Mutations in a minibinder against a GerMN domain-containing protein

The target is a GerMN domain-containing protein from Bacteroidota: MLLKRKTLRLGLILFTMFVSGAWLMHKFYVSLSEIRYNTETERFEVSMRIFPDDLDRALMERSGIHTQLATELEHQGADSLLMAYILEDFSIQVDGKEIELEYLGKEPESDAIWCYLESAKVGTPGTITVRNEILTEYFLDQINIIQVYHGKWNKGLMLNRNQISGKLTLGGD

The starting binder is: MSELGKRFVAALEELEKRPGWSAAEAKAILEEFIAQTDDPDLKDELEQIFIKFLKELFKKIKR

Backbone model:
Amino acid sequence: MLLKRKTLRLGLILFTMFVSGAWLMHKFYVSLSEIRYNTETERFEVSMRIFPDDLDRALMERSGIHTQLATELEHQGADSLLMAYILEDFSIQVDGKEIELEYLGKEPESDAIWCYLESAKVGTPGTITVRNEILTEYFLDQINIIQVYHGKWNKGLMLNRNQISGKLTLGGD
Amino acid sequence: MSELGKRFVAALEELEKRPGWSAAEAKAILEEFIAQTDDPDLKDELEQIFIKFLKELFKKIKR
């Protein structure tokens, strides 16, 4: 009787903790864009880490196609749709002028994907403005983290549906 | 790091101990701490702490 009572209490405690944890879990709507100015090539390099299921939602809403990014069932046109979406909803201005960005591709990493962009050649940048609207139209709580690197200098921005762009004066000559 | 920044880090650490906490709750704490100062350098410090927190969180999130 004593052993059964201890086993029942422990089982109830563990069940309660499990149910409570599962009940209170929330999806986090976040992306990370790392932006580096490469002084050797004179180009900005962009690495974006984004959840593919969130991107599938956005691409379905815009195209009617279930892209199934980063799966064995990935739609043949998914890469082109993703490229168009990123280039429409993400941009960089350098010293007040929008720069041209090229989509280089993507690769899976764990539960996310990395998407890569590169700019045309740009002379030594003074000030940049980053616009990132990715997923903000579809998820109220989307936070788009930006981290900018220029030499040893770096600084972050936190963008969302109420603030889709941010401006930084680059340091770190 | 400022005393305000240290208190903010501690508040985020306490939030992380709660099962089912959300990014919206963490952002609300940031806004509470930003409201405690008019110093733009302290506001910037708090924002950079929060950005670092979100980057570390992103490494842990499972889908």

Every structure and binding effect described here is computed, not measured.

The first design changes L to F at position 54, in helix 3, and R to E at position 63, in the tail. The complex is predicted to be about as stable as before. F54 keeps target I145 and trades I143 for V30, while E63 loses all the arginine's contacts, including salt bridges to target D53 and D54. The binder shifts, and new backbone hydrogen bonds to target H26 and F28 may compensate. The starting design stays.

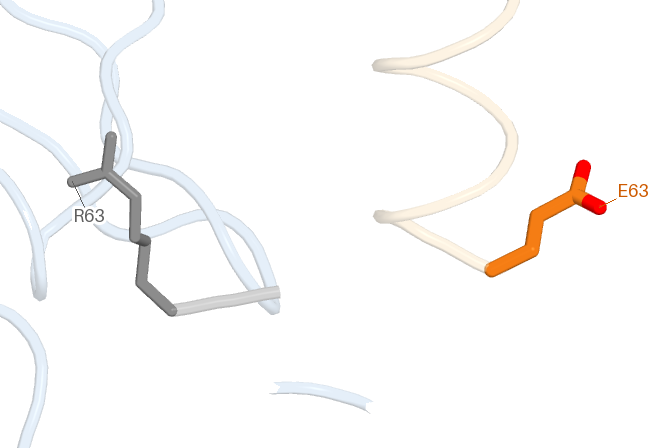
R to E at position 63, with old side chains gray, new ones orange and target residues blue, though none is near enough to appear here. The close-ups each come from a single predicted structure, whose polar contacts are dashed; the discussion ignores those that don't recur across predictions.

With L to I at position 30 and Q to N at position 48, binding is presumably reduced. Either residue at 30, in helix 2, only grazes target M158. In helix 3, Q48 lies against target K155 and hydrogen bonds to the G156 backbone. Asparagine does neither, perhaps because it is a carbon shorter.

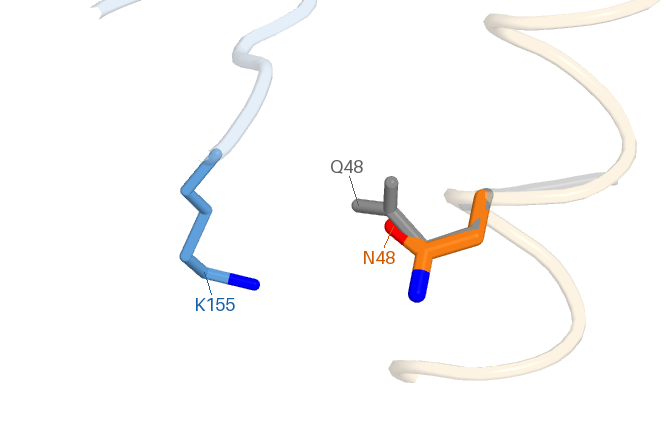
Q to N at position 48, beside target K155.

With D to Y at position 44, the binder is expected to bind far less avidly. The aspartate, in helix 3, forms a salt bridge with target K155. The mutant cannot be placed reliably on the target, so its contacts cannot explain the size of the drop.

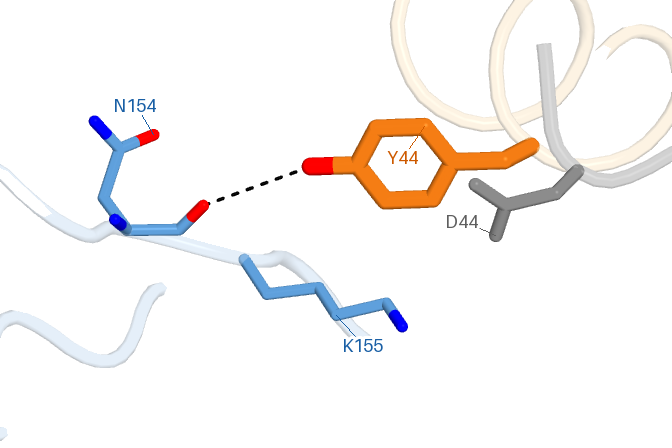
D to Y at position 44, with target N154 and K155.

Assuming the binder acquires P to I at position 19 and F to W at positions 50 and 58, the modelled complex is far less stable. Loop residue P19 has no lasting contact, but in helix 3, F50 rests on target M158 and F58 sits among V30, S31, L32, R49 and F51. Tryptophan may fit these sites poorly, though no dependable structure emerges to show it.

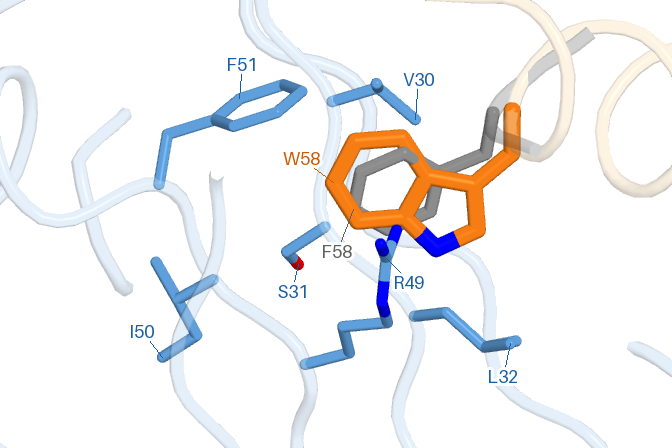
F to W at position 58, with target V30 to L32 and R49 to F51.

With P to S at position 19 and F to Q at position 58, predicted binding is greatly enhanced. S19 stays free of the target. Q58 keeps the ring's neighbours and adds hydrogen bonds to the backbones of target V30 and R49 and to the R49 side chain. Its amide plausibly satisfies polar groups that a phenyl ring only covers, although the two mutations are not separated here. Binder K59 also gains a salt bridge to target E34 and contact with W114. This becomes the best design so far.

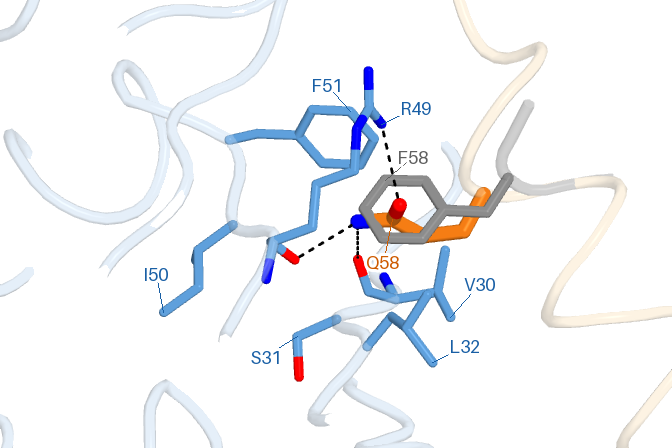
F to Q at position 58, among target V30, L32, R49 and F51.

With Q to Y at position 58, the binder is predicted to bind far less avidly. Tyrosine fills the same site but keeps only the hydrogen bond to the target R49 backbone, and binder K59 lets go of target E34 and W114. As the only mutation, it suggests that filling this site cannot substitute for the amide's bonding.

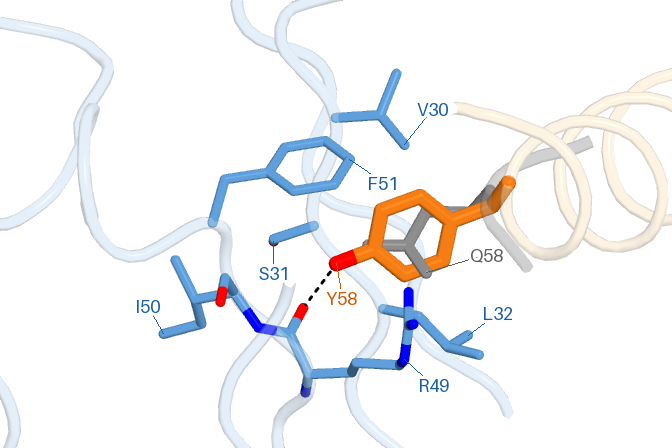
Q to Y at position 58, among target V30, L32, R49 and F51.

Given Q to M at position 48 and F to Y at position 50, the computed complex is far less stable. Y50 still meets target M158, but methionine, lacking an amide, loses K155 and the G156 hydrogen bond. The salt bridges from binder D44 and K59 also disappear, so the disturbance seems to run along helix 3.

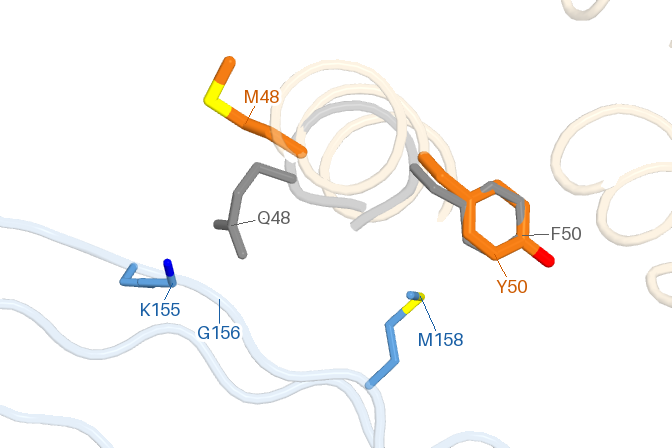
Q to M at position 48 and F to Y at position 50, with target K155, G156 and M158.

With K to A at position 55, binding is presumably enhanced. The lysine, in helix 3, leans on target L32, whereas alanine only brushes L32, I145 and Q147, and binder R63 gains contact with target K27. The contacts say little about why, though removing a long, charged side chain from a largely nonpolar patch may help. A55 is carried forward.

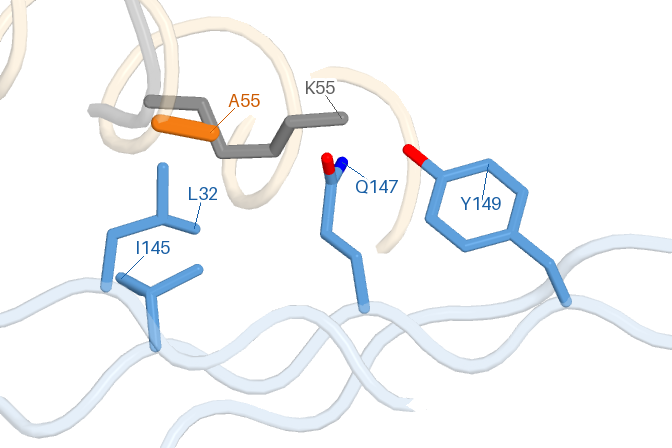
K to A at position 55, facing target L32, I145, Q147 and Y149.

With K to Q at position 52, A to L at position 55 and Q to L at position 58, the binder is expected to hold far less tightly. Position 52, in helix 3, remains marginal, and L55 presses against target L32, I145 and Q147. L58 retains only V30 and F51, with no hydrogen bonds. The binder shifts and its K59 loses target E34. Added hydrophobic contact apparently cannot replace the polar network.

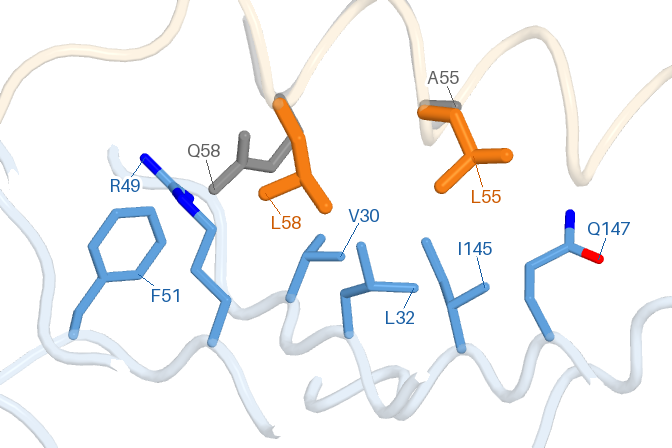
Q to L at position 58 and A to L at position 55, with target V30, L32, R49, F51, I145 and Q147.

If the binder acquires Q to T at position 48, K to T at position 52 and R to Y at position 63, the predicted complex is less stable. T48 loses the hydrogen bond to target G156, and T52 makes no lasting contact. Y63 lies against target K27, F51 and D111 but cannot form salt bridges with D53 and D54. The binder shifts, gaining contacts elsewhere that seem not to cover these losses.

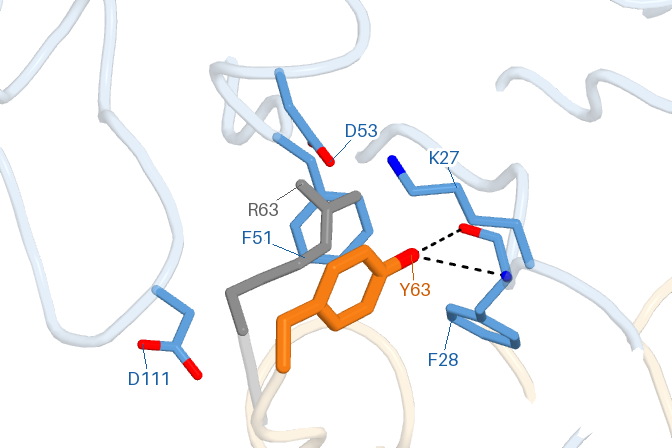
R to Y at position 63, near target K27, F28, F51, D53 and D111.

With W to A at position 21 and Q to F at position 58, modelled binding is greatly reduced. The binder's loop loses its aromatic contact with target F28, and phenylalanine again offers no side-chain hydrogen bonds to V30 or R49. Binder L54 and L57 also slip off target I143 and F28, respectively. Either mutation could contribute.

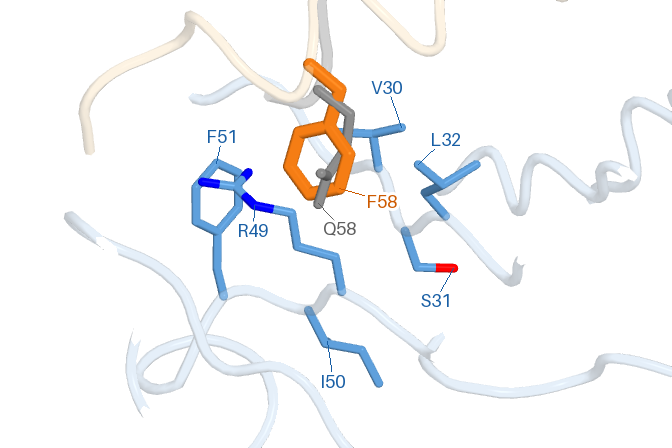
Q to F at position 58, among target V30, L32, R49 and F51.

With S to M at position 19 and Q to E at position 58, the binder is predicted to bind far less avidly. M19 does not engage the target. E58 forms a salt bridge with target R49 but loses the hydrogen bonds to the V30 and R49 backbones, and binder K59 loses target E34. Glutamate has glutamine's shape without its NH2, which suggests this site needs a hydrogen bond donor.

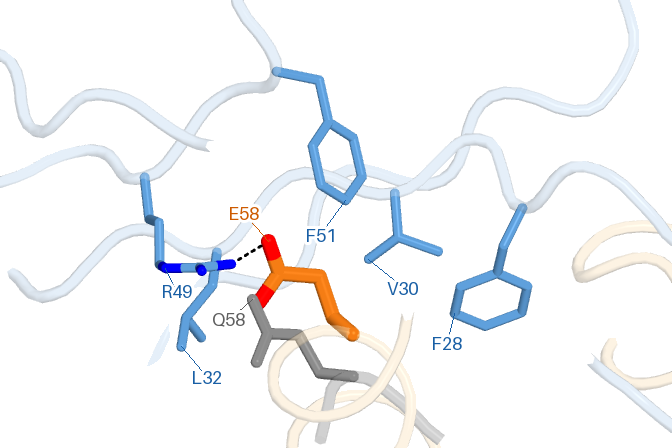
Q to E at position 58, with target F28, V30, L32, R49 and F51.

Assuming A to G at position 23, F to V at position 50 and L to Q at position 57, the computed complex is more stable. G23 in helix 2 and Q57 in helix 3 now only skim target F28, while V50 keeps M158. Binder A24, K27 and I51 gain target D141, I143 and I145, respectively, though binder I61 leaves target F51. Smaller side chains may let helix 2 settle closer, but no single mutation can be credited. All three are carried forward.

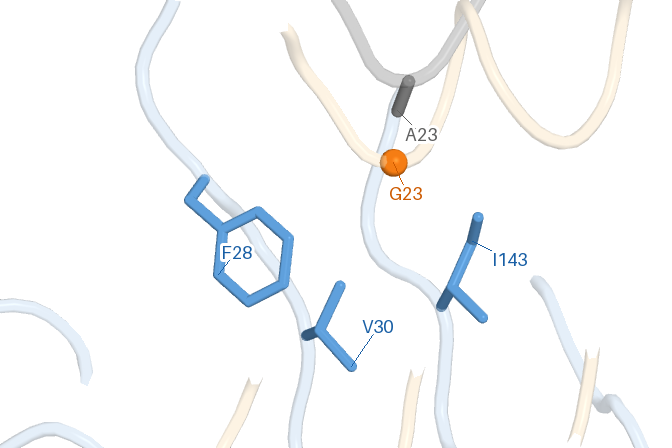
A to G at position 23, near target F28, V30 and I143.

With D to W at position 44, binding is presumably maintained. Tryptophan gives up the salt bridge and instead lies against target K155, L168 and D173, while binder Q48 loses some contact with target G156. The new surface may offset the lost charge pair. The best design so far keeps D44.

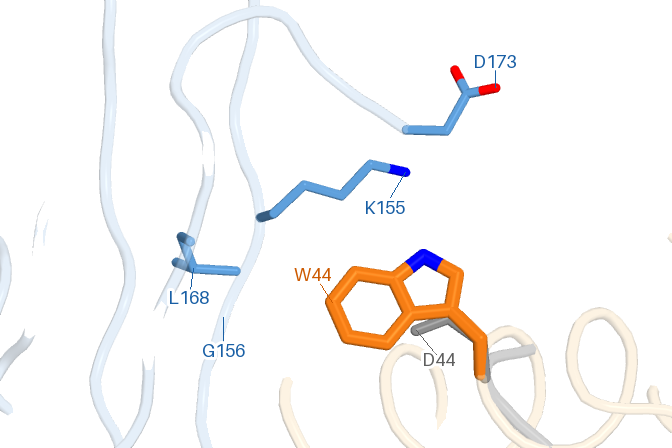
D to W at position 44, with target K155, G156, L168 and D173.

With D to Y at position 44, Q to S at position 58 and K to H at position 59, the binder is expected to bind far more weakly. Y44 touches target K155 without a salt bridge. The short S58 keeps only the hydrogen bond from its own backbone to target R49, and H59 retains target W114 but loses L32 and E34. Any of these losses along helix 3 may matter.

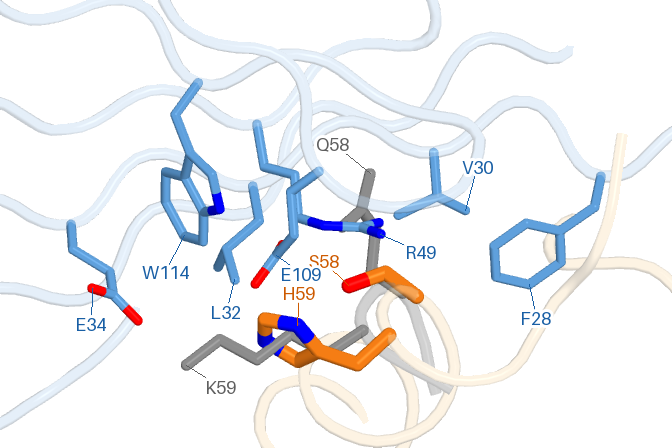
Q to S at position 58 and K to H at position 59, with target V30, L32, E34, R49 and W114.

Given L to T at position 54 and K to I at position 59, the predicted complex is far less stable. L54 covers target F28, I143 and I145, a nonpolar patch that probably suits threonine poorly, and isoleucine cannot pair with target E34 as lysine does. The mutant has no trustworthy placement, so both explanations remain inferences.

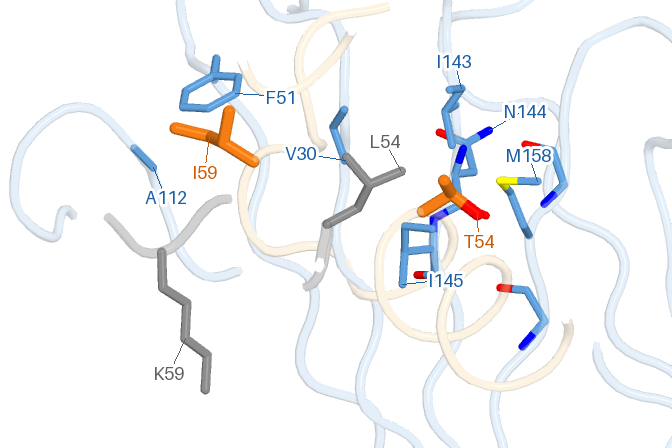
K to I at position 59 and L to T at position 54, with target residues including V30, F51, I143 and I145.

The best design overall carries S19, G23, V50, A55, Q57 and Q58, and is predicted to bind far better than the start, with a confidently modelled interface: MSELGKRFVAALEELEKRSGWSGAEAKAILEEFIAQTDDPDLKDELEQIVIKFLAEQQKKIKR

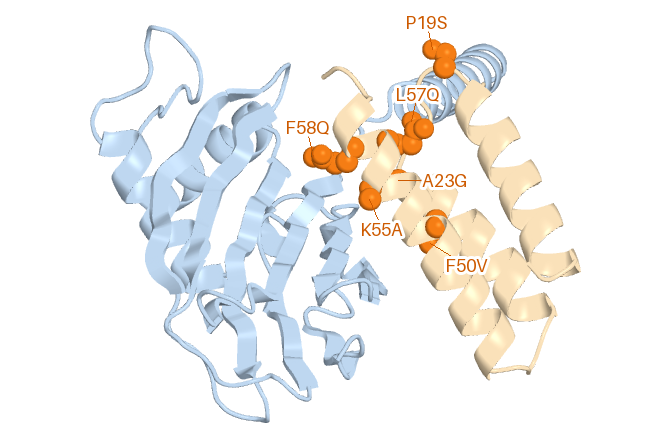
The final complex, with the target pale blue, the binder pale orange and side chains that differ from the start as orange spheres.

The predictions favor a binder that lays helix 3 across the target's strands, with glutamine at position 58 hydrogen bonding to target V30 and R49. Every design that replaces this glutamine, with an aromatic, aliphatic, acidic or short residue, fares far worse, although only tyrosine is tested alone. Nonpolar side chains at binder positions 50, 51 and 54 cover target I143, I145, L157 and M158, and binder W21 covers target F28. Alanine is preferred to lysine at 55, and G23, V50 and Q57 are favored as a set.

Around that core, the predictions favor glutamine at 48 for the target G156 backbone, lysine at 59 for target E34 and W114 and, less firmly, arginine at 63 for target D53 and D54. Replacements at 48 and 59, or a small polar residue at 54, look best avoided, though that evidence comes from combined mutations. Position 44 accepts aspartate or tryptophan beside target K155, whereas both designs with tyrosine there fare far worse.